Substitutions in a minibinder against a TPP-binding domain protein

Target sequence: MFSGEQIVAELTEMGITHIVWLPDSTLGQWESALQDASGMTLVRVCREGEAWAVAMGLELGGAKPLVMIQCTGLFDSGDSLRNALYDYGVPLFAVIGYRNALNPAADDSARTYTEPNLKSWNIEYRLIDSSGKLPELKAHYSTCRQARRPGAVLIAEGRM

Starting binder sequence: RRTLEEIEELAKEYFGSNVEVFPLDLEEAVAHYNAEDEYIDFIFKRNEKGLYRVVRVYIIPKH

Predicted starting complex, target first:
């Protein structure tokens, strides 16, 4: 798993102004680094539907938001995700903690259904499952923003 | 940050005729969105240069 300092550096290069954040065990190790990062505001929400609504408001206001959730948060996003990304077409971007992605022996339905869930919504995503792939976060974000399309990056939980 | 006119144009692009954007007072404005199962109010606050940023989002279930 990447350090919080590595993630902050990448997000800074991307020009991200706000991280819309749900607390979770997968990404929780980054929280202090995100909170302490100058130039970015960590916005904590209690529910995934709030995350997408807050991100839409930030986009309308000219900020550069990024939604940060774990894969079960993707499942819980359900109707809010359908509305924000498909019905309204707001080109929001998410970083998703991919629980057990590097542990195929784990009997974890969250691992099994994360990628099919994204594919069912036709969300363009990249899987970052090794240390050399971190630059794909910025690259994919830039591509999605230029195309005015939603996108996601899955960051694998575990030793890379 | 954006002008209120820019926010209205973008809100109409995303939400169509189901959104109204208007000032609430000298400092704040709202994008009031009539969604399928709820209202969403995006509250914006103006700075000294007349540019707005979002400061609150309310999600109000329909009854």
């Amino acid at each position: 798993m990447f350090s919080g300092e590595q993630i902050v550096a990448e997000l800074t290069e991307m020009g991200i102004t706000h991280i819309v954040w749900l607390p979770d065990s997968t990404l929780g190790q980054w929280e202090s680094a995100l909170q302490d990062a100058s130039g970015m505001t960590l916005v904590r929400v209690c529910r995934e539907g709030e995350a997408w609504a807050v991100a839409m408001g930030l986009e309308l206001g000219g900020a550069k938001p990024l939604v940060m959730i774990q894969c079960t948060g993707l499942f819980d996003s359900g109707d809010s995700l359908r509305n924000a990304l498909y019905d309204y077409g707001v080109p929001l971007f998410a970083v998703i903690g991919y629980r057990n992605a590097l542990n195929p022996a784990a009997d974890d339905s969250a691992r099994t259904y994360t990628e099919p869930n994204l594919k069912s919504w036709n969300i363009e995503y990249r899987l970052i499952d090794s240390s050399g792939k971190l630059p794909e976060l910025k690259a994919h974000y830039s591509t999605c923003r230029q195309a005015r399309r939603p996108g996601a990056v899955l960051i694998a939980e575990g030793r890379m | 940050r954006r002008t209120l006119e820019e926010i209205e144009e973008l809100a109409k692009e995303y939400f169509g005729s189901n959104v109204e954007v208007f000032p609430l007072d000298l400092e704040e404005a709202v994008a009031h969105y009539n969604a399928e199962d709820e209202y969403i109010d995006f509250i914006f606050k103006r700075n000294e240069k007349g540019l707005y940023r979002v400061v609150r989002v309310y999600i109000i279930p329909k009854h």

The target is a thiamine pyrophosphate enzyme N-terminal TPP-binding domain-containing protein from Planctomycetota. The site centres on a target helix bearing Ala53, Val54, Met56, Gly57, Leu58, Leu60 and Gly61. Nearby on the target lie Tyr88, the loop residues Val90 and Pro91, and the charged Asp79, Arg82, Asp87 and Arg148. The 63-residue binder meets this surface with its first helix, its strands and its loops.

All structures here, and all verdicts on binding, are computed rather than measured. Each variant is made from the best design so far, called the reference, and compared with it.

In the starting design, binder Phe44 on the third strand rests against target Leu60 and Gly61. Would the F44Y variant outcompete this reference for the target?

Prediction: No, plausibly it would lose. The variant cannot be placed reliably on the target, so its contacts are unknown. One possibility is that the added hydroxyl is costly to bury beside a leucine.

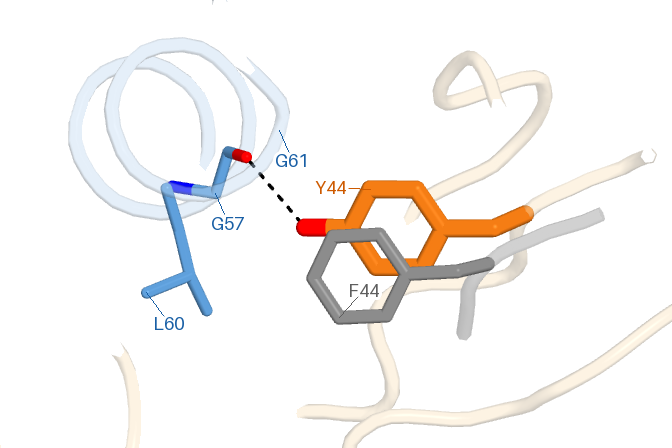
F44Y, with the old side chain in gray, the new one in orange, and target Gly57, Leu60 and Gly61 in blue. The close-ups each come from a single predicted structure, whose polar contacts are dashed; the text follows the consensus of the predictions, so the two can differ.

Binder Val54, on the fourth strand, touches target Gly57 and Leu58. Would V54F strengthen how the binder grips the target?

Prediction: Yes, it greatly strengthens modelled binding. The phenylalanine keeps both partners and also reaches the target's own Val54, although binder Ile59 loses its packing against target Glu50 and Ala53. Glycine leaves room on a helix surface, and the ring probably fills the space over Gly57 better than valine does. V54F is carried forward.

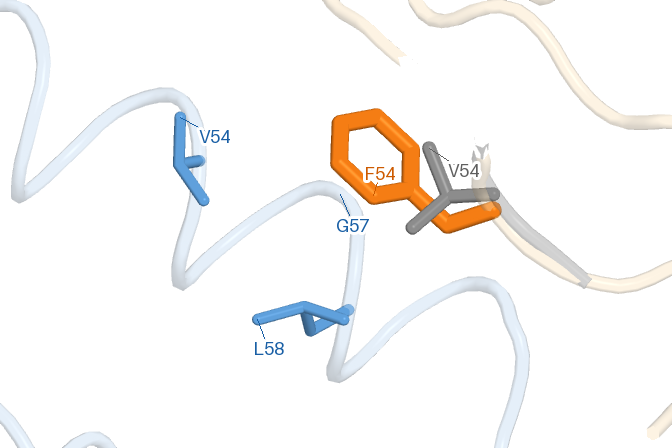
V54F beside target Val54, Gly57 and Leu58.

In this reference, Arg1 in the binder's opening loop only grazes target Gly61. Weaker or stronger: the binder with R1M?

Prediction: Stronger, by a large computed margin. Met1 makes a backbone-to-backbone hydrogen bond with target Gly61, as Arg1 does in the starting design. Methionine may help the chain end settle there, but a backbone bond does not by itself explain a side-chain preference. The reference now carries R1M/V54F.

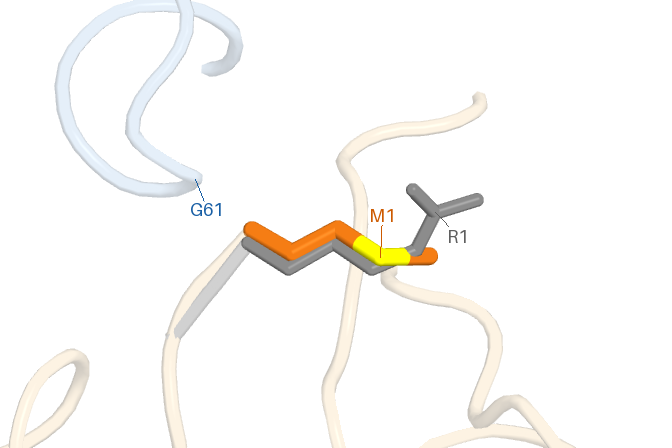
R1M beside target Gly61.

Tyr14, on the binder's first helix, lies against target Leu60, Val90 and Pro91. Does Y14R strengthen how the binder holds onto the target?

Prediction: No, binding is expected to get much weaker. Arginine makes only glancing contact with target Tyr88 and Val90. A flexible, charged side chain is probably a poor replacement for a broad ring on this nonpolar patch.

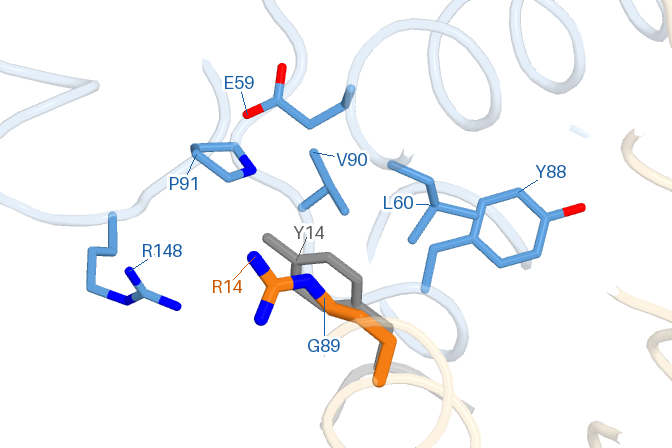
Y14R among target residues including Leu60, Tyr88, Val90 and Pro91.

Asp37 sits in a binder loop and has no consistent target partner in the reference. Following D37H, how does the binder compare?

Prediction: It is expected to bind comparably. Histidine finds no lasting partner either, which may be why removing the negative charge matters so little. The reference keeps Asp37.

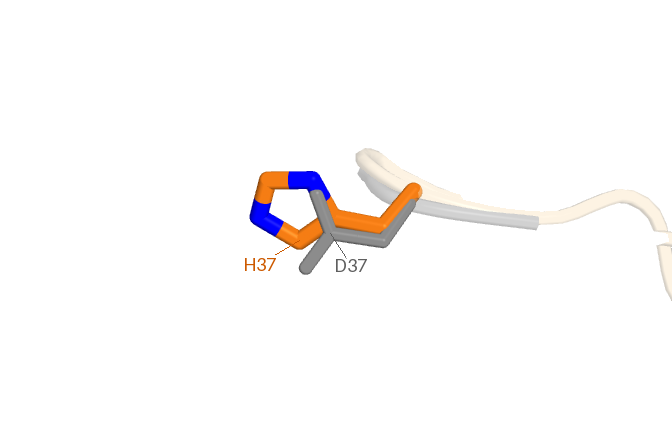
D37H, with no target residue near enough to be drawn.

Binder Phe15, on the first helix, nestles against target Met56 and Tyr88. Would the F15E variant outcompete the reference?

Prediction: No, plausibly it would lose by a wide margin. Glutamate still meets Tyr88 but gives up Met56, and binder Asp37 now lies near the similarly charged target Asp79. The likely cost is a carboxylate placed where a nonpolar ring fits.

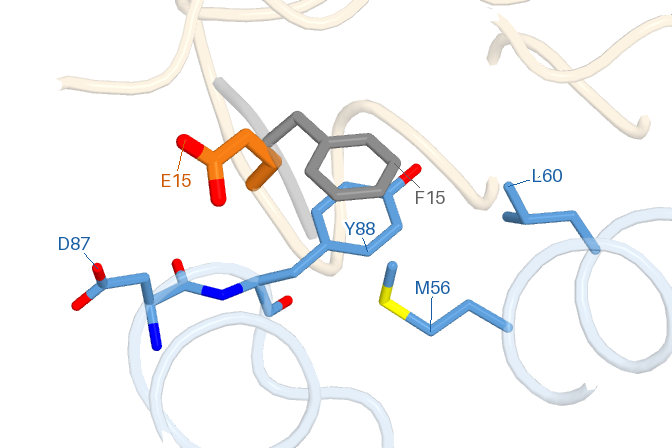
F15E with target Met56, Leu60, Asp87 and Tyr88.

Ala11, on the same binder helix, just brushes target Leu60. Would A11R strengthen the binder's grip?

Prediction: No, it greatly weakens the modelled grip. Arginine also only brushes Leu60, but its neighbours shift: binder Tyr14 leaves that leucine, while binder Phe15 gains contact with it and with target Val90. The long, charged side chain may disturb how the helix seats its rings.

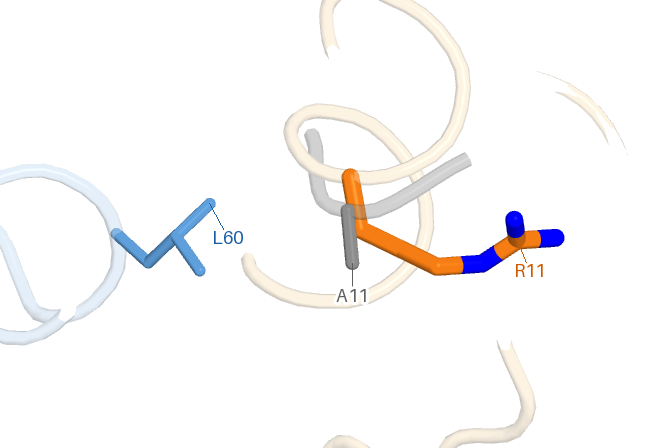
A11R beside target Leu60.

Binder Ile59, on the fourth strand, now has only marginal contact with target Ala53. Weaker or stronger: the binder with I59N?

Prediction: Neither, as computed binding is about the same. Asparagine touches Ala53 just as lightly, suggesting an edge position that accepts a polar side chain. Ile59 stays.

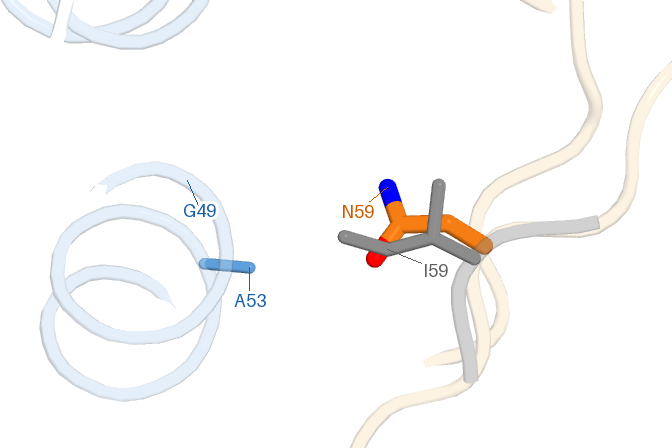
I59N near target Gly49 and Ala53.

Back on the first helix, binder Tyr14 covers target Leu60, Val90 and Pro91. Does Y14V strengthen the binder's hold?

Prediction: No, modelled binding gets much weaker. Valine sits against target Tyr88 and Val90 but no longer covers Leu60 or Pro91. Taken with Y14R, this suggests that the patch needs the reach and flat face of a ring, and that neither length nor nonpolar character is enough alone.

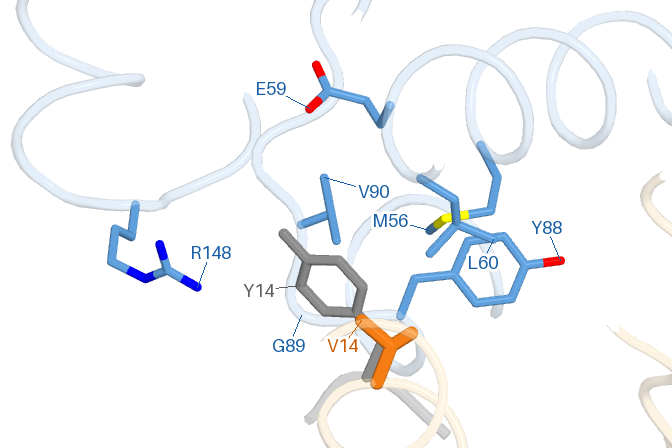
Y14V among target residues including Leu60, Tyr88 and Val90.

Phe42, on the binder's third strand, lies across target Met56, Gly57 and Leu60. Following F42L, how does the binder compare with the reference?

Prediction: It is expected to bind far worse. Leucine retains only Gly57, and binder Val57 loses contact with target Val54. Although still hydrophobic, leucine seems too small to span this stretch of the target helix.

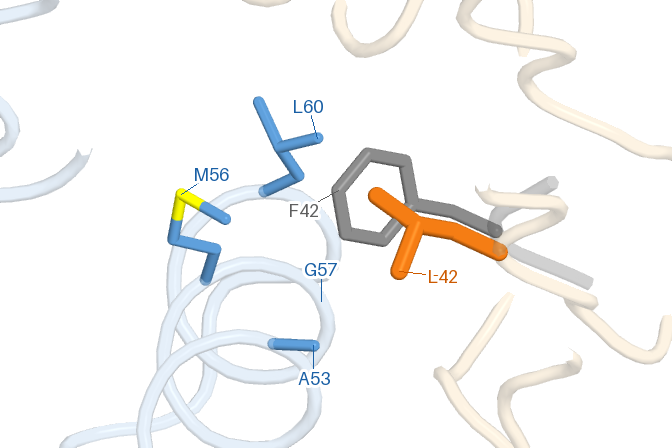
F42L with target Ala53, Met56, Gly57 and Leu60.

Binder Glu13, on the first helix, forms a salt bridge with target Arg148. Would the E13D variant outcompete the reference?

Prediction: Plausibly not; they look evenly matched. Aspartate preserves the salt bridge, presumably because the flexible arginine can accommodate a shorter acid. Glu13 is retained.

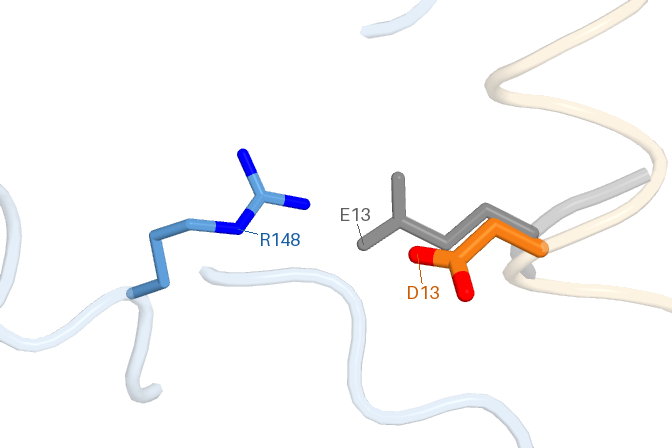
E13D beside target Arg148.

Ala35, in a binder loop, skims target Tyr88. Would A35G strengthen how the binder grips the target?

Prediction: No, computed binding stays roughly where it is. Glycine has no persistent contact with the target, and binder Phe15 loses its packing against target Met56 without evident cost. The alanine methyl appears to contribute little, and the reference is unchanged.

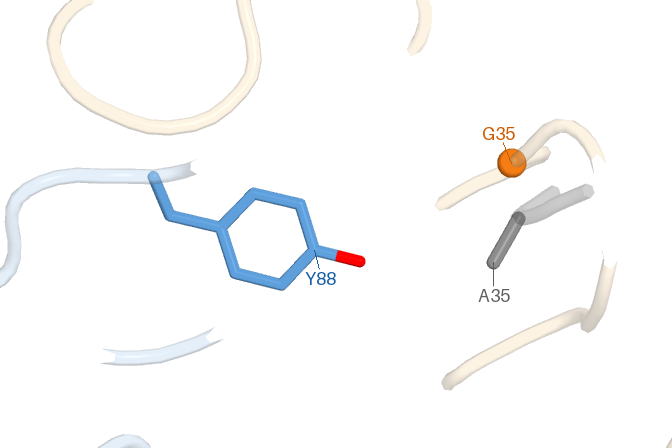
A35G near target Tyr88.

The ring of binder Phe15 contacts target Met56 and Tyr88. Weaker or stronger: the binder with F15Y?

Prediction: Weaker, as modelled. Tyrosine keeps both partners, and binder Tyr14 even gains contact with Met56, so the contacts do not explain the loss. The hydroxyl may be unwelcome in these largely nonpolar surroundings.

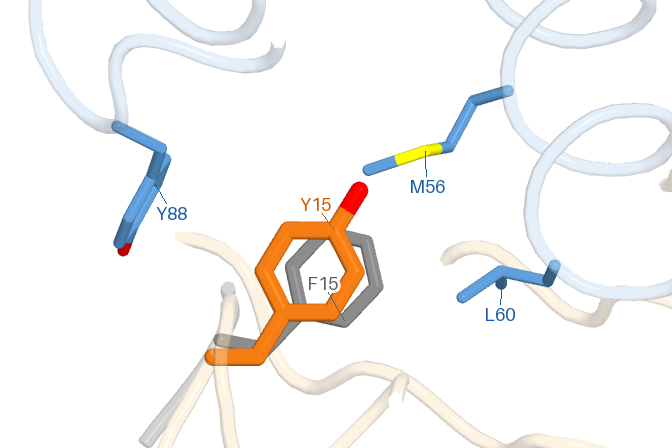
F15Y with target Met56, Leu60 and Tyr88.

Binder Phe15 reaches those same target residues, Met56 and Tyr88, from a helical backbone. Does F15P strengthen the binder's hold?

Prediction: No, binding is expected to get much weaker. Proline only grazes target Asp87, Tyr88 and Gly89. It removes the aromatic surface and, having no backbone amide hydrogen, may also distort the helix.

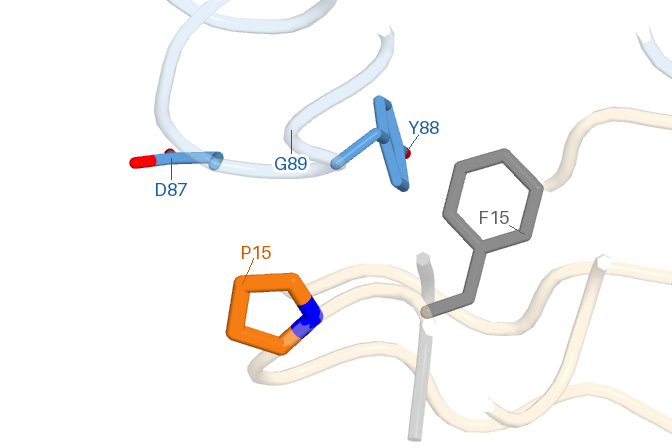
F15P with target Asp87, Tyr88 and Gly89, the old binder overlaid on the new pose.

Tyr33, on the binder's second strand, leans on target Tyr88. Following Y33L, how does the binder compare with the reference?

Prediction: It is expected to bind better. Leucine maintains the contact with Tyr88. Elsewhere, binder Phe15 gains target Leu60, while binder Glu36 hydrogen-bonds to target Asn83 and recovers the salt bridge to target Arg82 seen in the starting design. The smaller side chain may let its neighbours settle closer. The reference becomes R1M/Y33L/V54F.

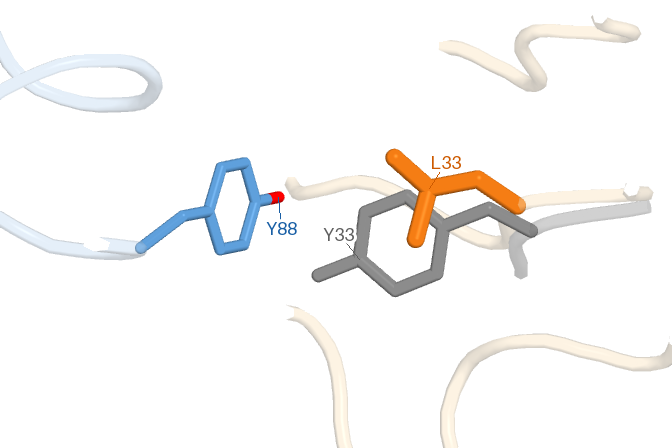
Y33L beside target Tyr88.

Binder Tyr52, on the fourth strand, has only slight contact with target Gly61. Would the Y52R variant outcompete the reference?

Prediction: No, plausibly it would lose heavily. No dependable bound arrangement emerges, so contacts cannot supply a reason. The tyrosine might support the binder's own fold more than it engages the target.

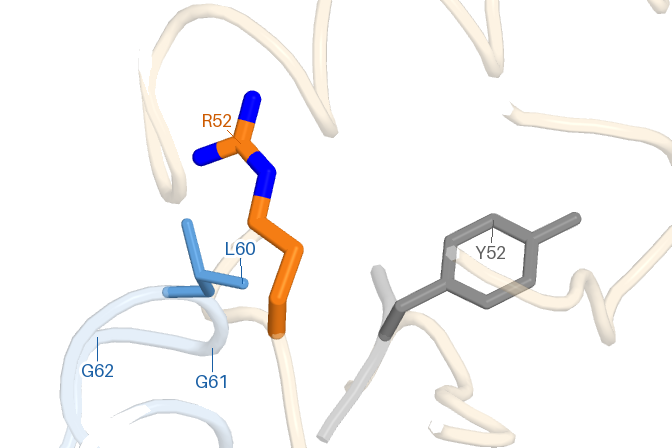
Y52R overlaid on the earlier design's pose, near target Leu60, Gly61 and Gly62.

On the third strand, binder Phe42 spans target Met56, Gly57 and Leu60. Would F42K strengthen the binder's grip?

Prediction: No, it greatly weakens the predicted grip. The variant's position on the target is too uncertain to assign contacts. Lysine would bring a charge to a nonpolar surface and, like leucine, it lacks the ring that this position appears to need.

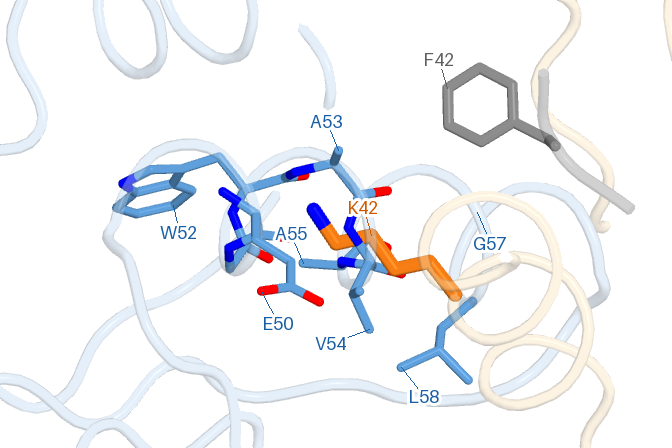
F42K overlaid on the earlier design's pose, with target residues including Ala53, Val54, Gly57 and Leu58.

In the current reference, binder Phe15 touches target Met56, Leu60 and Tyr88. Weaker or stronger: the binder with F15R?

Prediction: Much weaker, as computed. Arginine holds on to Tyr88 alone. Binder Ala35 gains contact with that tyrosine, but binder Glu36 loses its links to target Arg82 and Asn83. Since either charge fares badly at position 15, the likely requirement is a nonpolar surface.

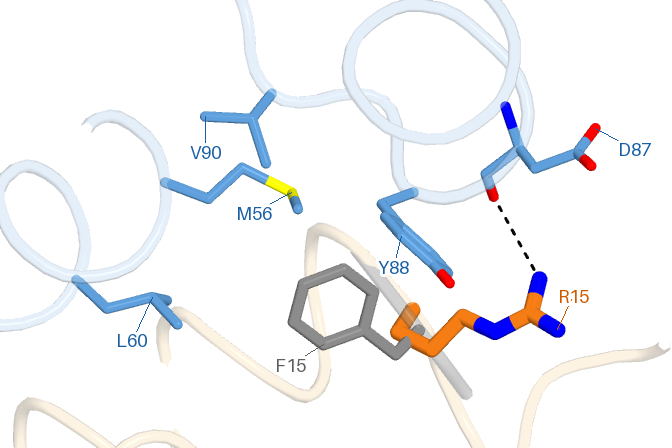
F15R with target Met56, Leu60, Asp87, Tyr88 and Val90.

The best design overall is R1M/Y33L/V54F. It is predicted to bind far better than the starting design, and its interface is modelled with confidence.

Final binder sequence: MRTLEEIEELAKEYFGSNVEVFPLDLEEAVAHLNAEDEYIDFIFKRNEKGLYRFVRVYIIPKH

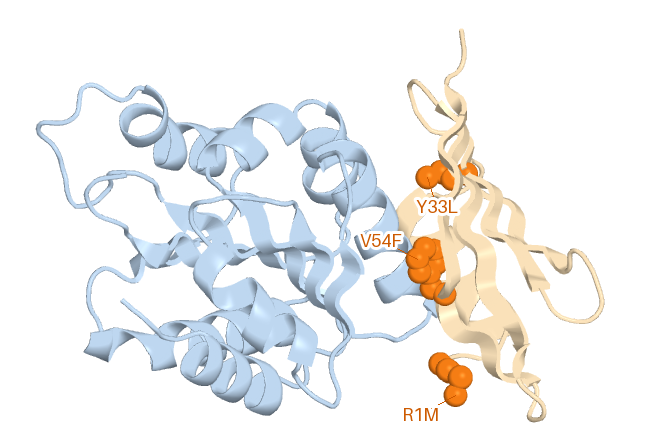
The whole final complex, with the target in pale blue, the binder in pale orange and the R1M/Y33L/V54F side chains as orange spheres.

For this target, the predictions favor broad nonpolar cover of the helix around Gly57, Leu60 and Gly61, supplied by binder Phe42, Phe44 and Phe54 and flanked by binder Leu10 and Val57. On the binder's helix they favor Tyr14 against target Leu60, Val90 and Pro91, and Phe15 against target Met56, Leu60 and Tyr88. Bigger is not always preferred, since leucine outranks tyrosine at binder position 33.

At the rim, the predictions favor methionine over arginine at binder position 1, where Met1 and Arg2 hydrogen-bond to the target backbone. Acids at binder positions 13 and 36 pair with target Arg148 and Arg82, and either acid serves at 13. Binder positions 35, 37 and 59 tolerate the substitutions tried. The changes predicted to weaken binding, and so to avoid, are charged or smaller side chains at binder positions 14, 15 and 42, an added hydroxyl at 15 or 44, and arginine at 11 or 52.